User: The target is a YcfA-like protein: MSSKLPVVSGLEVIKALAKAGFYRVSQRGSHVKMRHPGGRIAIIPLHDELAPGTLRSILKQAGLSVEELTALLGQTPRKKQ
The starting antibody Fv is: VH: QVQLQESGPGLVKPSETLSLTCTVSGFSISSYNWHWVRQAPGKGLEWLGVIYMNGLKHYNTPFTSRLTISVDTSKNQFSLKLSSVTAADTAVYYCARDKDDAFDHWGQGTLVTVSS VL: EIVLTQSPDFQSVTPKEKVTITCRASQSVYDDLHWYQQKPDQSPKLLIKHASTLQSGIPSRFSGSGSGTDFTLTINSLEAEDAATYYCQQSFASPFTFGQGTKLEIK

The predicted pose of the binder on its target:
Amino acid sequence: MSSKLPVVSGLEVIKALAKAGFYRVSQRGSHVKMRHPGGRIAIIPLHDELAPGTLRSILKQAGLSVEELTALLGQTPRKKQ
Amino acid sequence: QVQLQESGPGLVKPSETLSLTCTVSGFSISSYNWHWVRQAPGKGLEWLGVIYMNGLKHYNTPFTSRLTISVDTSKNQFSLKLSSVTAADTAVYYCARDKDDAFDHWGQGTLVTVSS
Amino acid sequence: EIVLTQSPDFQSVTPKEKVTITCRASQSVYDDLHWYQQKPDQSPKLLIKHASTLQSGIPSRFSGSGSGTDFTLTINSLEAEDAATYYCQQSFASPFTFGQGTKLEIK
């Protein structure tokens, strides 16, 4: 099966981006701004579950594929369905 | 049992490339993430970089232009190349397995001395 | 880069006493903080992962606590074989970093 878009929280995405070298710049309300030394900026809502469209937008901002995000979220092998 | 063993030349001349291999036994290398860590004599531990099972790599900032980590799945090995070495690169080099973000298995370490 | 600062750098301790080593992060690492023991001329050995999870084969006298920026490794009744250098390490953000180490020796 191809990779599916994971169901994740804003905090889980912040942690994945931090492993990718992004750092927090600021927070305005429920939105955290993160920057990469290479210049990319991503805005992450602190929701318990991100809508799929929101997650896809964050990945585009960050320049990460779904596969890269998945590797940064879970490092142990997962069963495929 | 998972075992990791570093190998490579113990002496490297300044300006040349340091090259090490970590041989993994007991598990497929493609099932985990793998790190290089070093320790200069009498000093603390310094993280060098990681290669994830999907091929994604991240290097510590001072090493981004000099460091290459790669995998040879057919030999169940991963390797380190550090170019343009100086005496400051003299250290014991460790390979390590990443399980749940912690380093649960380490090689024995190999001392690499950079000297004319 | 997240700086981890351990305290103390060095401690000489009587056997059977309680030892506390602290690790302070320059920013929150949540629970992504791990502890290692390194004896002379040996590789580091993972003791505790994710702040408080004791690893298999590690004596129960070792424990870890904390979250965010302040973390503690405790050895509840020190034994002679616990003489070693102890490191904290964060895996929250690249680059991964270690504390400077805490050396324990036996009086």
């Amino acid at each position: 099966m191809s990779s599916k878009l994971p169901v994740v929280s804003g905090l889980e995405v912040i942690k994945a981006l931090a492993k990718a070298g992004f750092y927090r710049v600021s927070q305005r309300g429920s939105h955290v701004k993160m920057r990469h030394p290479g210049g990319r900026i991503a805005i992450i809502p602190l929701h318990d579950e991100l809508a799929p469209g929101t997650l896809r937008s964050i990945l585009k901002q960050a320049g990460l594929s779904v596969e890269e995000l998945t590797a940064l979220l879970g490092q142990t092998p997962r069963k495929k369905q | 049992q998972v075992q990791l063993q570093e190998s490579g030349p113990g002496l490297v001349k300044p300006s040349e490339t340091l090259s090490l291999t970590c041989t993994v036994s007991g598990f497929s290398i493609s099932s985990y993430n793998w790190h290089w860590v070093r320790q200069a004599p009498g000093k603390g531990l310094e993280w060098l970089g990681v290669i994830y099972m999907n091929g994604l790599k991240h290097y510590n900032t001072p090493f981004t232009s000099r460091l290459t980590i790669s995998v040879d799945t057919s030999k169940n090995q991963f390797s380190l190349k550090l170019s343009s070495v100086t005496a400051a690169d003299t250290a014991v080099y460790y390979c390590a397995r990443d399980k749940d973000d912690a380093f649960d298995h380490w090689g024995q370490g190999t001392l690499v001395t950079v000297s004319s | 880069e997240i700086v981890l600062t351990q305290s103390p750098d060095f401690q000489s301790v009587t056997p059977k006493e309680k030892v506390t080593i602290t690790c302070r992060a320059s920013q929150s690492v949540y629970d992504d903080l791990h502890w290692y023991q390194q004896k002379p001329d040996q590789s580091p050995k993972l003791l505790i992962k994710h702040a408080s999870t004791l690893q298999s084969g590690i004596p129960s006298r070792f424990s870890g606590s904390g979250s965010g920026t302040d973390f503690t490794l405790t050895i509840n009744s020190l034994e002679a074989e616990d003489a070693a250098t102890y490191y904290c390490q964060q895996s929250f953000a690249s680059p991964f970093t270690f504390g400077q180490g805490t050396k324990l020796e036996i009086k």
Where do they meet?

Model: Mainly along two helical stretches of the target, with each chain numbered sequentially. On the first, target Lys15 forms salt bridges with light-chain Asp31 and Asp32, and target Lys19 with heavy-chain Asp101, while light-chain CDR3 covers target Ala18. On the second, heavy-chain CDR2 meets target Glu67, Glu68 and Leu72. Every structure and binding verdict here comes from computation, not experiment.

User: With the starting design as the template, what does light-chain S94P do?

Model: Ser94, in CDR3, shares a backbone hydrogen bond with target Ala18 and rests against Lys19. The mutant scores far below the template and has no reliable bound arrangement. Proline lacks an amide hydrogen and restricts the backbone, either of which could disrupt that pairing.

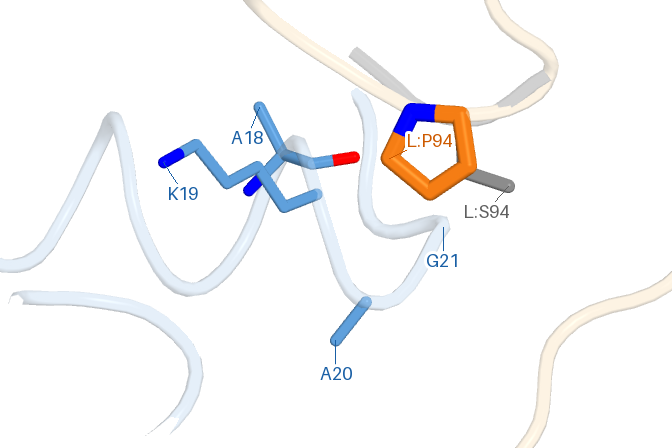
Light-chain S94P overlaid on the template's pose near target Ala18 to Gly21, with the old side chain gray, the new one orange and target residues blue. Here and below, any dashes link polar atoms that lie close in one sampled model; the discussion ignores those that don't recur across predictions.

User: And light-chain S91N?

Model: Ser91, in the same loop, only grazes target Lys19. The predicted loss is large, and the antibody cannot be placed with confidence. So faint a contact does not explain this, though the loop may need a small residue here.

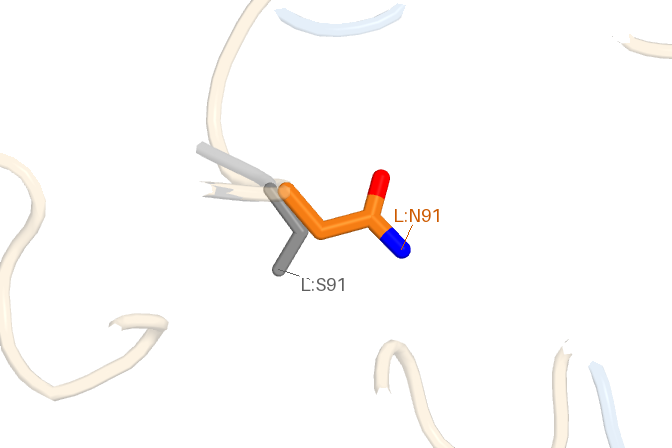
Light-chain S91N overlaid on the template's pose, with no target residue close enough to draw.

User: What about heavy-chain M53T?

Model: Met53, in CDR2, lies against target Gln75. This mutant outperforms the template in silico and takes its place. Thr53 just brushes target Ala71, and heavy-chain Leu56 loses its contact with target Glu68. The contacts do not account for the gain; perhaps the shorter, less flexible threonine steadies the loop.

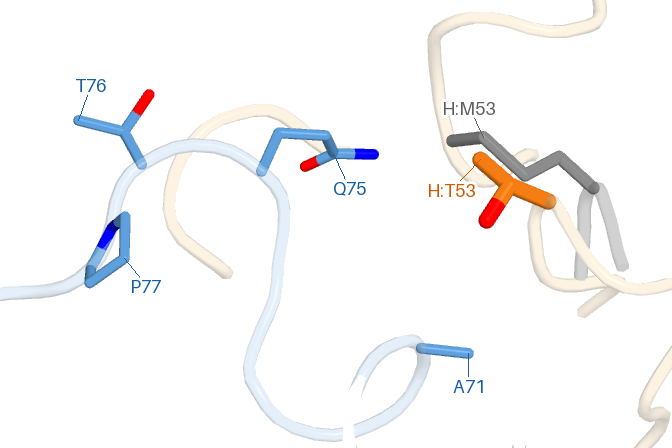
Heavy-chain M53T beside target Ala71, Gln75, Thr76 and Pro77.

User: How does light-chain A93I fare?

Model: Ala93, in CDR3, sits against target Ala18. Predicted binding is sharply reduced, with no dependable pose. A branched isoleucine probably crowds a spot where the two backbones need to approach closely.

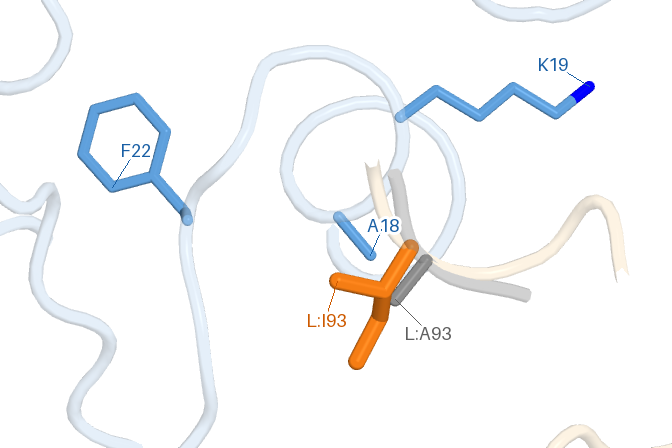
Light-chain A93I beside target Ala18, Lys19 and Phe22.

User: And the heavy-chain swap K99S?

Model: Lys99, in CDR3, makes only glancing contact with target Gln75. The predicted effect is strongly negative. Ser99 has no persistent target contact, and light-chain Tyr30 no longer rests on target Lys15. That change in the other chain suggests Lys99 helps position the binding loops.

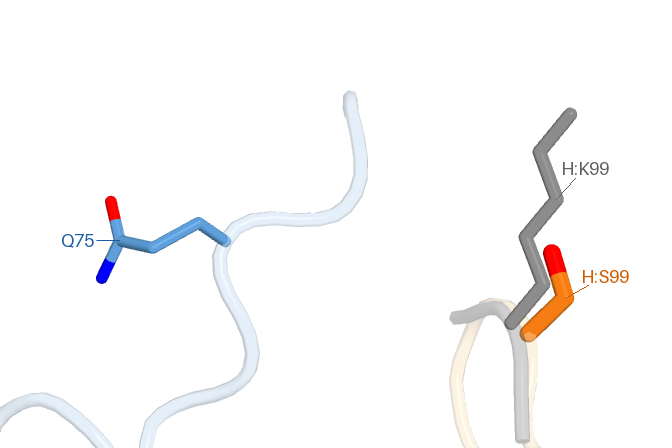
Heavy-chain K99S beside target Gln75.

User: What happens with light-chain S94T?

Model: Ser94 still pairs with the backbone of target Ala18 and touches Lys19. The mutant underperforms badly in silico, and its placement is uncertain. Threonine keeps both the hydroxyl and the amide hydrogen, so taken with proline, it suggests a site intolerant of extra bulk near the backbone.

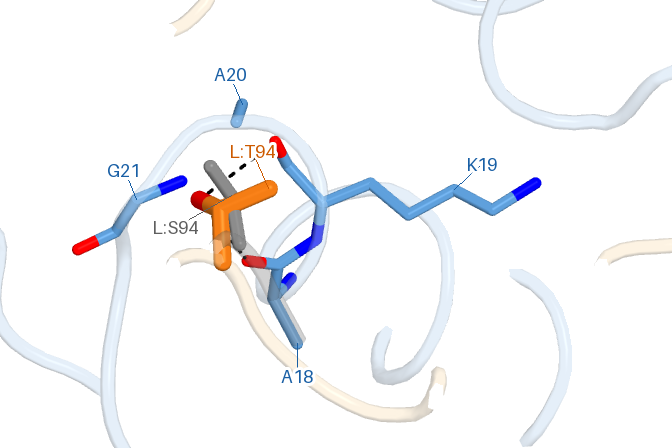
Light-chain S94T beside target Ala18, Lys19, Ala20 and Gly21.

User: What about heavy-chain D100K?

Model: Asp100, in CDR3, lies against target Thr76, a loop residue, and hydrogen-bonds to it. Predicted binding is improved, so the template now carries M53T and D100K. Lys100 only skims target Gln75 and Thr76, so direct contacts do not explain it. Removing a negative charge next to heavy-chain Asp101 may ease repulsion within the loop.

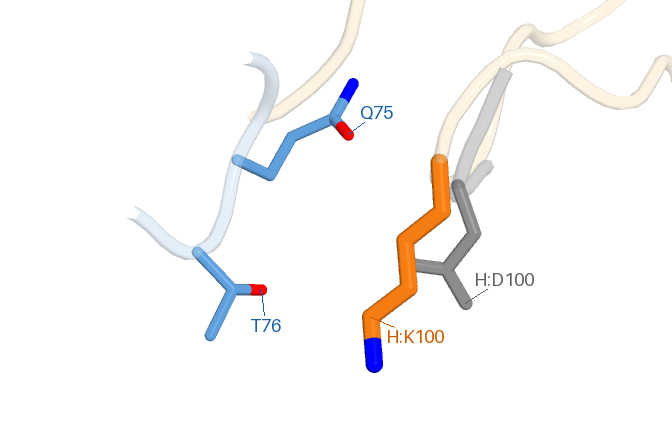
Heavy-chain D100K beside target Gln75 and Thr76.

User: And light-chain F92Q?

Model: Phe92, in CDR3, covers target Lys15 and Ala18. The swap brings a large predicted loss, and no trustworthy pose emerges. Polar glutamine is probably a poor substitute for a ring lying over alanine's methyl group and lysine's hydrocarbon stem.

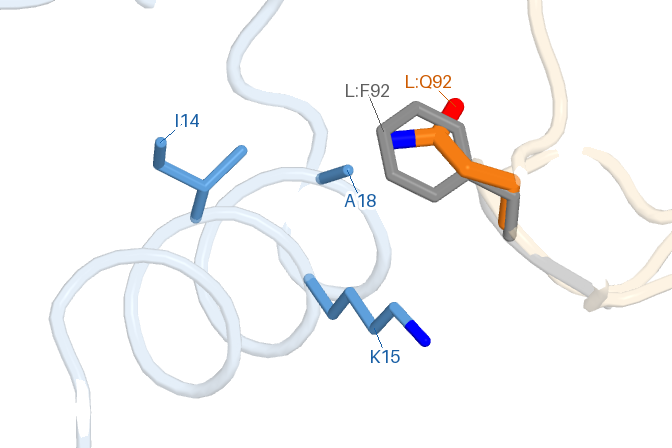
Light-chain F92Q overlaid on the template's pose near target Ile14, Lys15 and Ala18.

User: How does light-chain Y30W do?

Model: Tyr30, in CDR1, leans on target Leu11 and Lys15. The mutant scores far below the template and finds no reliable placement. The larger indole may fit this surface less well, or the tyrosine hydroxyl may be missed.

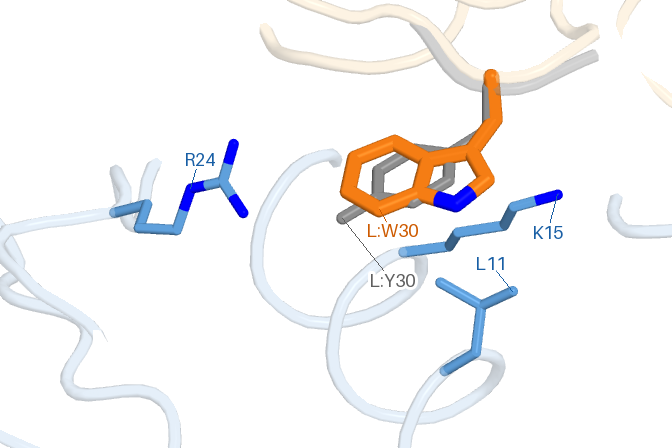
Light-chain Y30W beside target Leu11, Lys15 and Arg24.

User: And light-chain F96W?

Model: Phe96, in CDR3, lightly touches target Lys19. The predicted effect is negative. Trp96 makes the same faint contact, so its added bulk brings no visible benefit and may disturb neighbouring antibody residues.

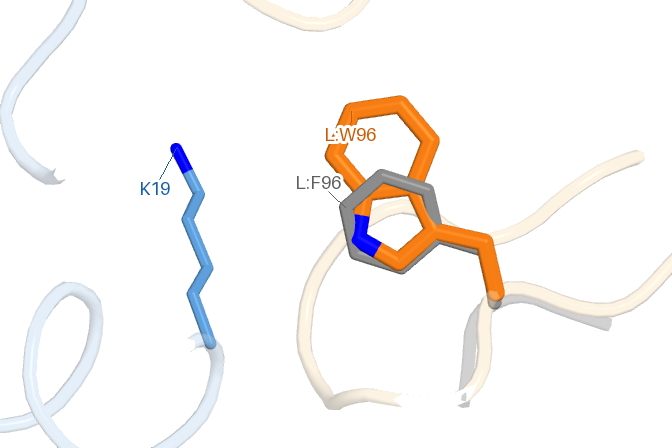
Light-chain F96W beside target Lys19.

User: What does light-chain S91W do?

Model: Ser91 has just its marginal contact with target Lys19. Predicted binding is greatly reduced, and the pose is unresolved. Asparagine and tryptophan differ in chemistry, but both are larger than serine, so limited room is a plausible common cause.

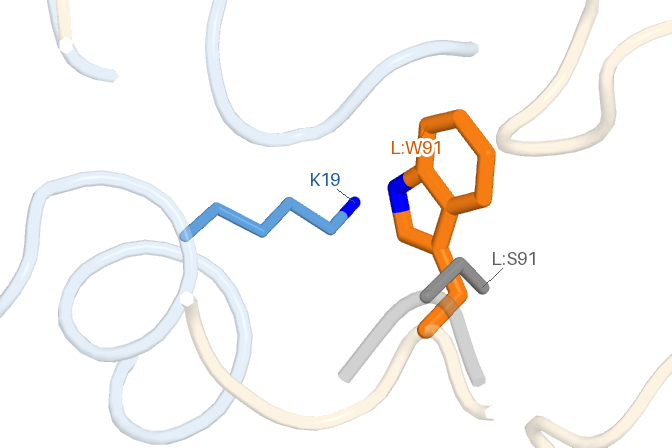
Light-chain S91W beside target Lys19.

User: What about heavy-chain Y52F?

Model: Tyr52, in CDR2, presses against target Ala71 and Leu72. The mutant underperforms by a wide margin in silico, without a dependable bound structure. Only the hydroxyl is removed, so it appears to matter, although no hydrogen bond to the target is seen that would explain why.

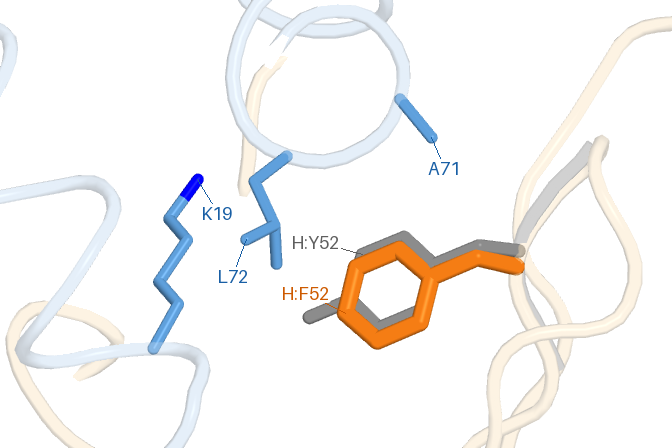
Heavy-chain Y52F beside target Lys19, Ala71 and Leu72.

User: And heavy-chain H58F?

Model: His58, also in CDR2, rests on target Ala20. The swap gives a predicted gain and joins M53T and D100K in the template. Phe58 keeps the Ala20 contact and also reaches target Leu72. A nonpolar ring likely suits these hydrophobic side chains better than histidine does, and it bridges the two helical stretches.

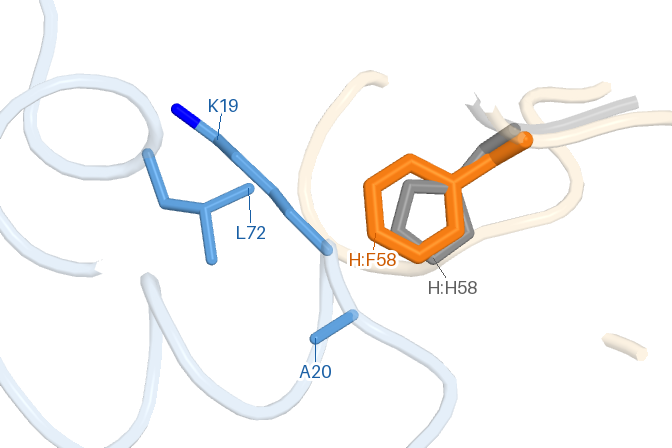
Heavy-chain H58F beside target Lys19, Ala20 and Leu72.

User: How does light-chain Y30W do on this template?

Model: Tyr30 still leans on target Leu11 and Lys15. Predicted binding is reduced, though less severely than before. This time Trp30 has a defined position and touches the same residues. Heavy-chain Phe58 may help the complex tolerate the swap, but the contacts do not show why tyrosine is preferred.

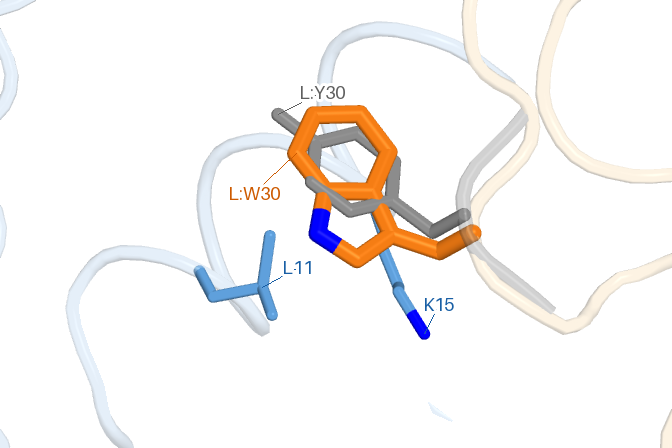
Light-chain Y30W beside target Leu11 and Lys15.

User: What happens with heavy-chain F58Q?

Model: Phe58 spans target Ala20 and Leu72. The predicted loss is large. Gln58 keeps Ala20 but loses Leu72, and closer contact between light-chain Phe96 and target Lys19 does not compensate. Both histidine and glutamine miss Leu72 and score below phenylalanine, which supports the idea of a hydrophobic bridge.

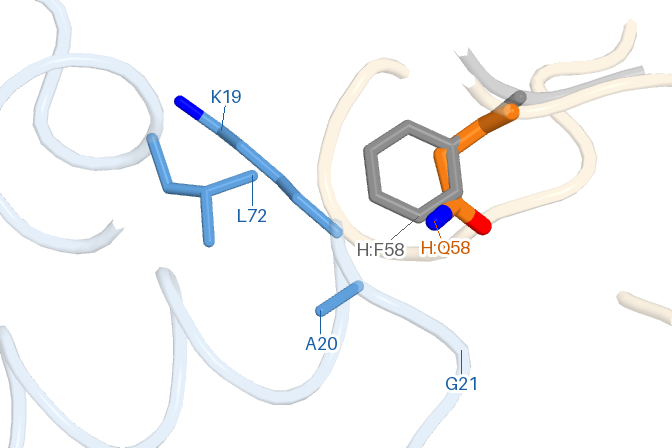
Heavy-chain F58Q beside target Lys19, Ala20, Gly21 and Leu72.

User: And heavy-chain N54K?

Model: In this template Asn54, in CDR2, sits against target Ala71. Predicted binding is essentially unchanged, so Asn54 stays. Lys54 merely brushes target Glu67 without forming a salt bridge, suggesting that a nearby opposite charge is not enough to help.

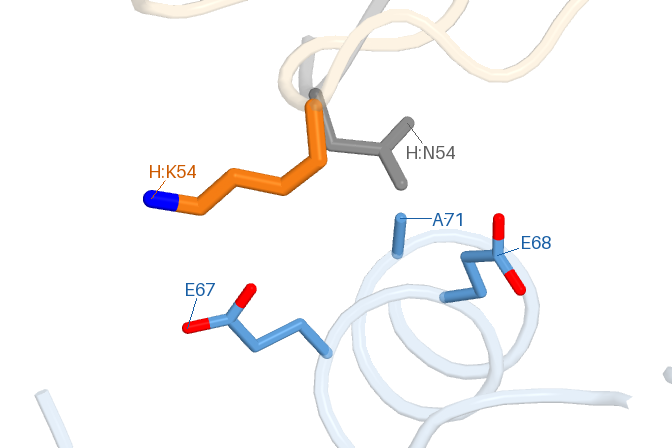
Heavy-chain N54K beside target Glu67, Glu68 and Ala71.

User: What about heavy-chain N54Y?

Model: This replaces the same asparagine next to target Ala71. The mutant scores about level with the template and is not kept. Tyr54 lies against target Glu67 and Pro77 instead, apparently trading one contact for others of similar worth.

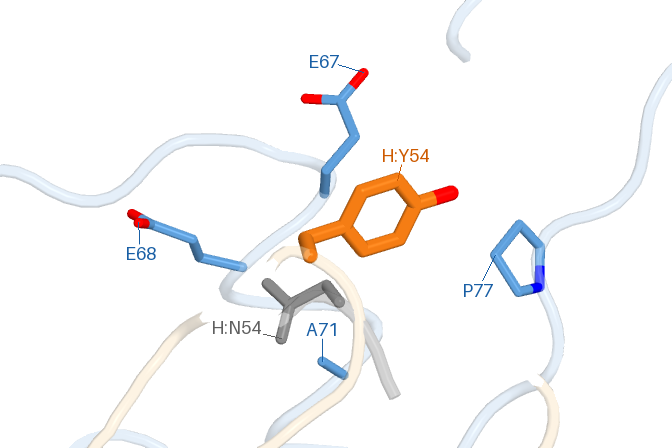
Heavy-chain N54Y beside target Glu67, Glu68, Ala71 and Pro77.

User: Which design comes out best overall?

Model: The one carrying heavy-chain M53T, H58F and D100K, with the light chain unchanged. It scores far above the starting design, and its interface is confidently predicted.
Its sequence is: VH: QVQLQESGPGLVKPSETLSLTCTVSGFSISSYNWHWVRQAPGKGLEWLGVIYTNGLKFYNTPFTSRLTISVDTSKNQFSLKLSSVTAADTAVYYCARDKKDAFDHWGQGTLVTVSS VL: EIVLTQSPDFQSVTPKEKVTITCRASQSVYDDLHWYQQKPDQSPKLLIKHASTLQSGIPSRFSGSGSGTDFTLTINSLEAEDAATYYCQQSFASPFTFGQGTKLEIK

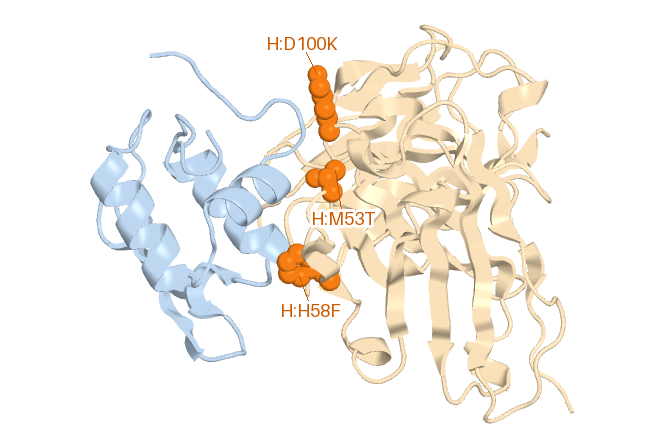
The whole final complex, with the target pale blue, the antibody pale orange and the side chains that differ from the start as orange spheres.

User: What does this target want from a binder?

Model: The predictions favor a close fit against its first helical stretch. In the light chain, that means tyrosine at 30 over target Leu11 and Lys15, phenylalanine at 92 over target Ile14, Lys15 and Ala18, and small residues at 91, 93 and 94, preserving the backbone hydrogen bond from Ser94 to target Ala18. The best design also retains acidic partners for the target's lysines, light-chain Asp31 and Asp32 for Lys15 and heavy-chain Asp101 for Lys19, though no swap tests them.

In the heavy chain, they favor Tyr52 with its hydroxyl and a nonpolar ring at 58 linking target Ala20 and Leu72, with Leu56 also covering Leu72. Threonine is preferred to methionine at 53, and lysine is favored at both 99 and 100, the latter resting on target Thr76 in the final model. Position 54 accepts quite different side chains.

They argue against enlarging the small light-chain CDR3 residues, placing tryptophan at light-chain 30 or 96, and exchanging light-chain Phe92 or heavy-chain Phe58 for glutamine. Faint contact does not make a position free to change: light-chain Ser91 and heavy-chain Lys99 hardly touch the target, yet swaps at both bring large predicted losses.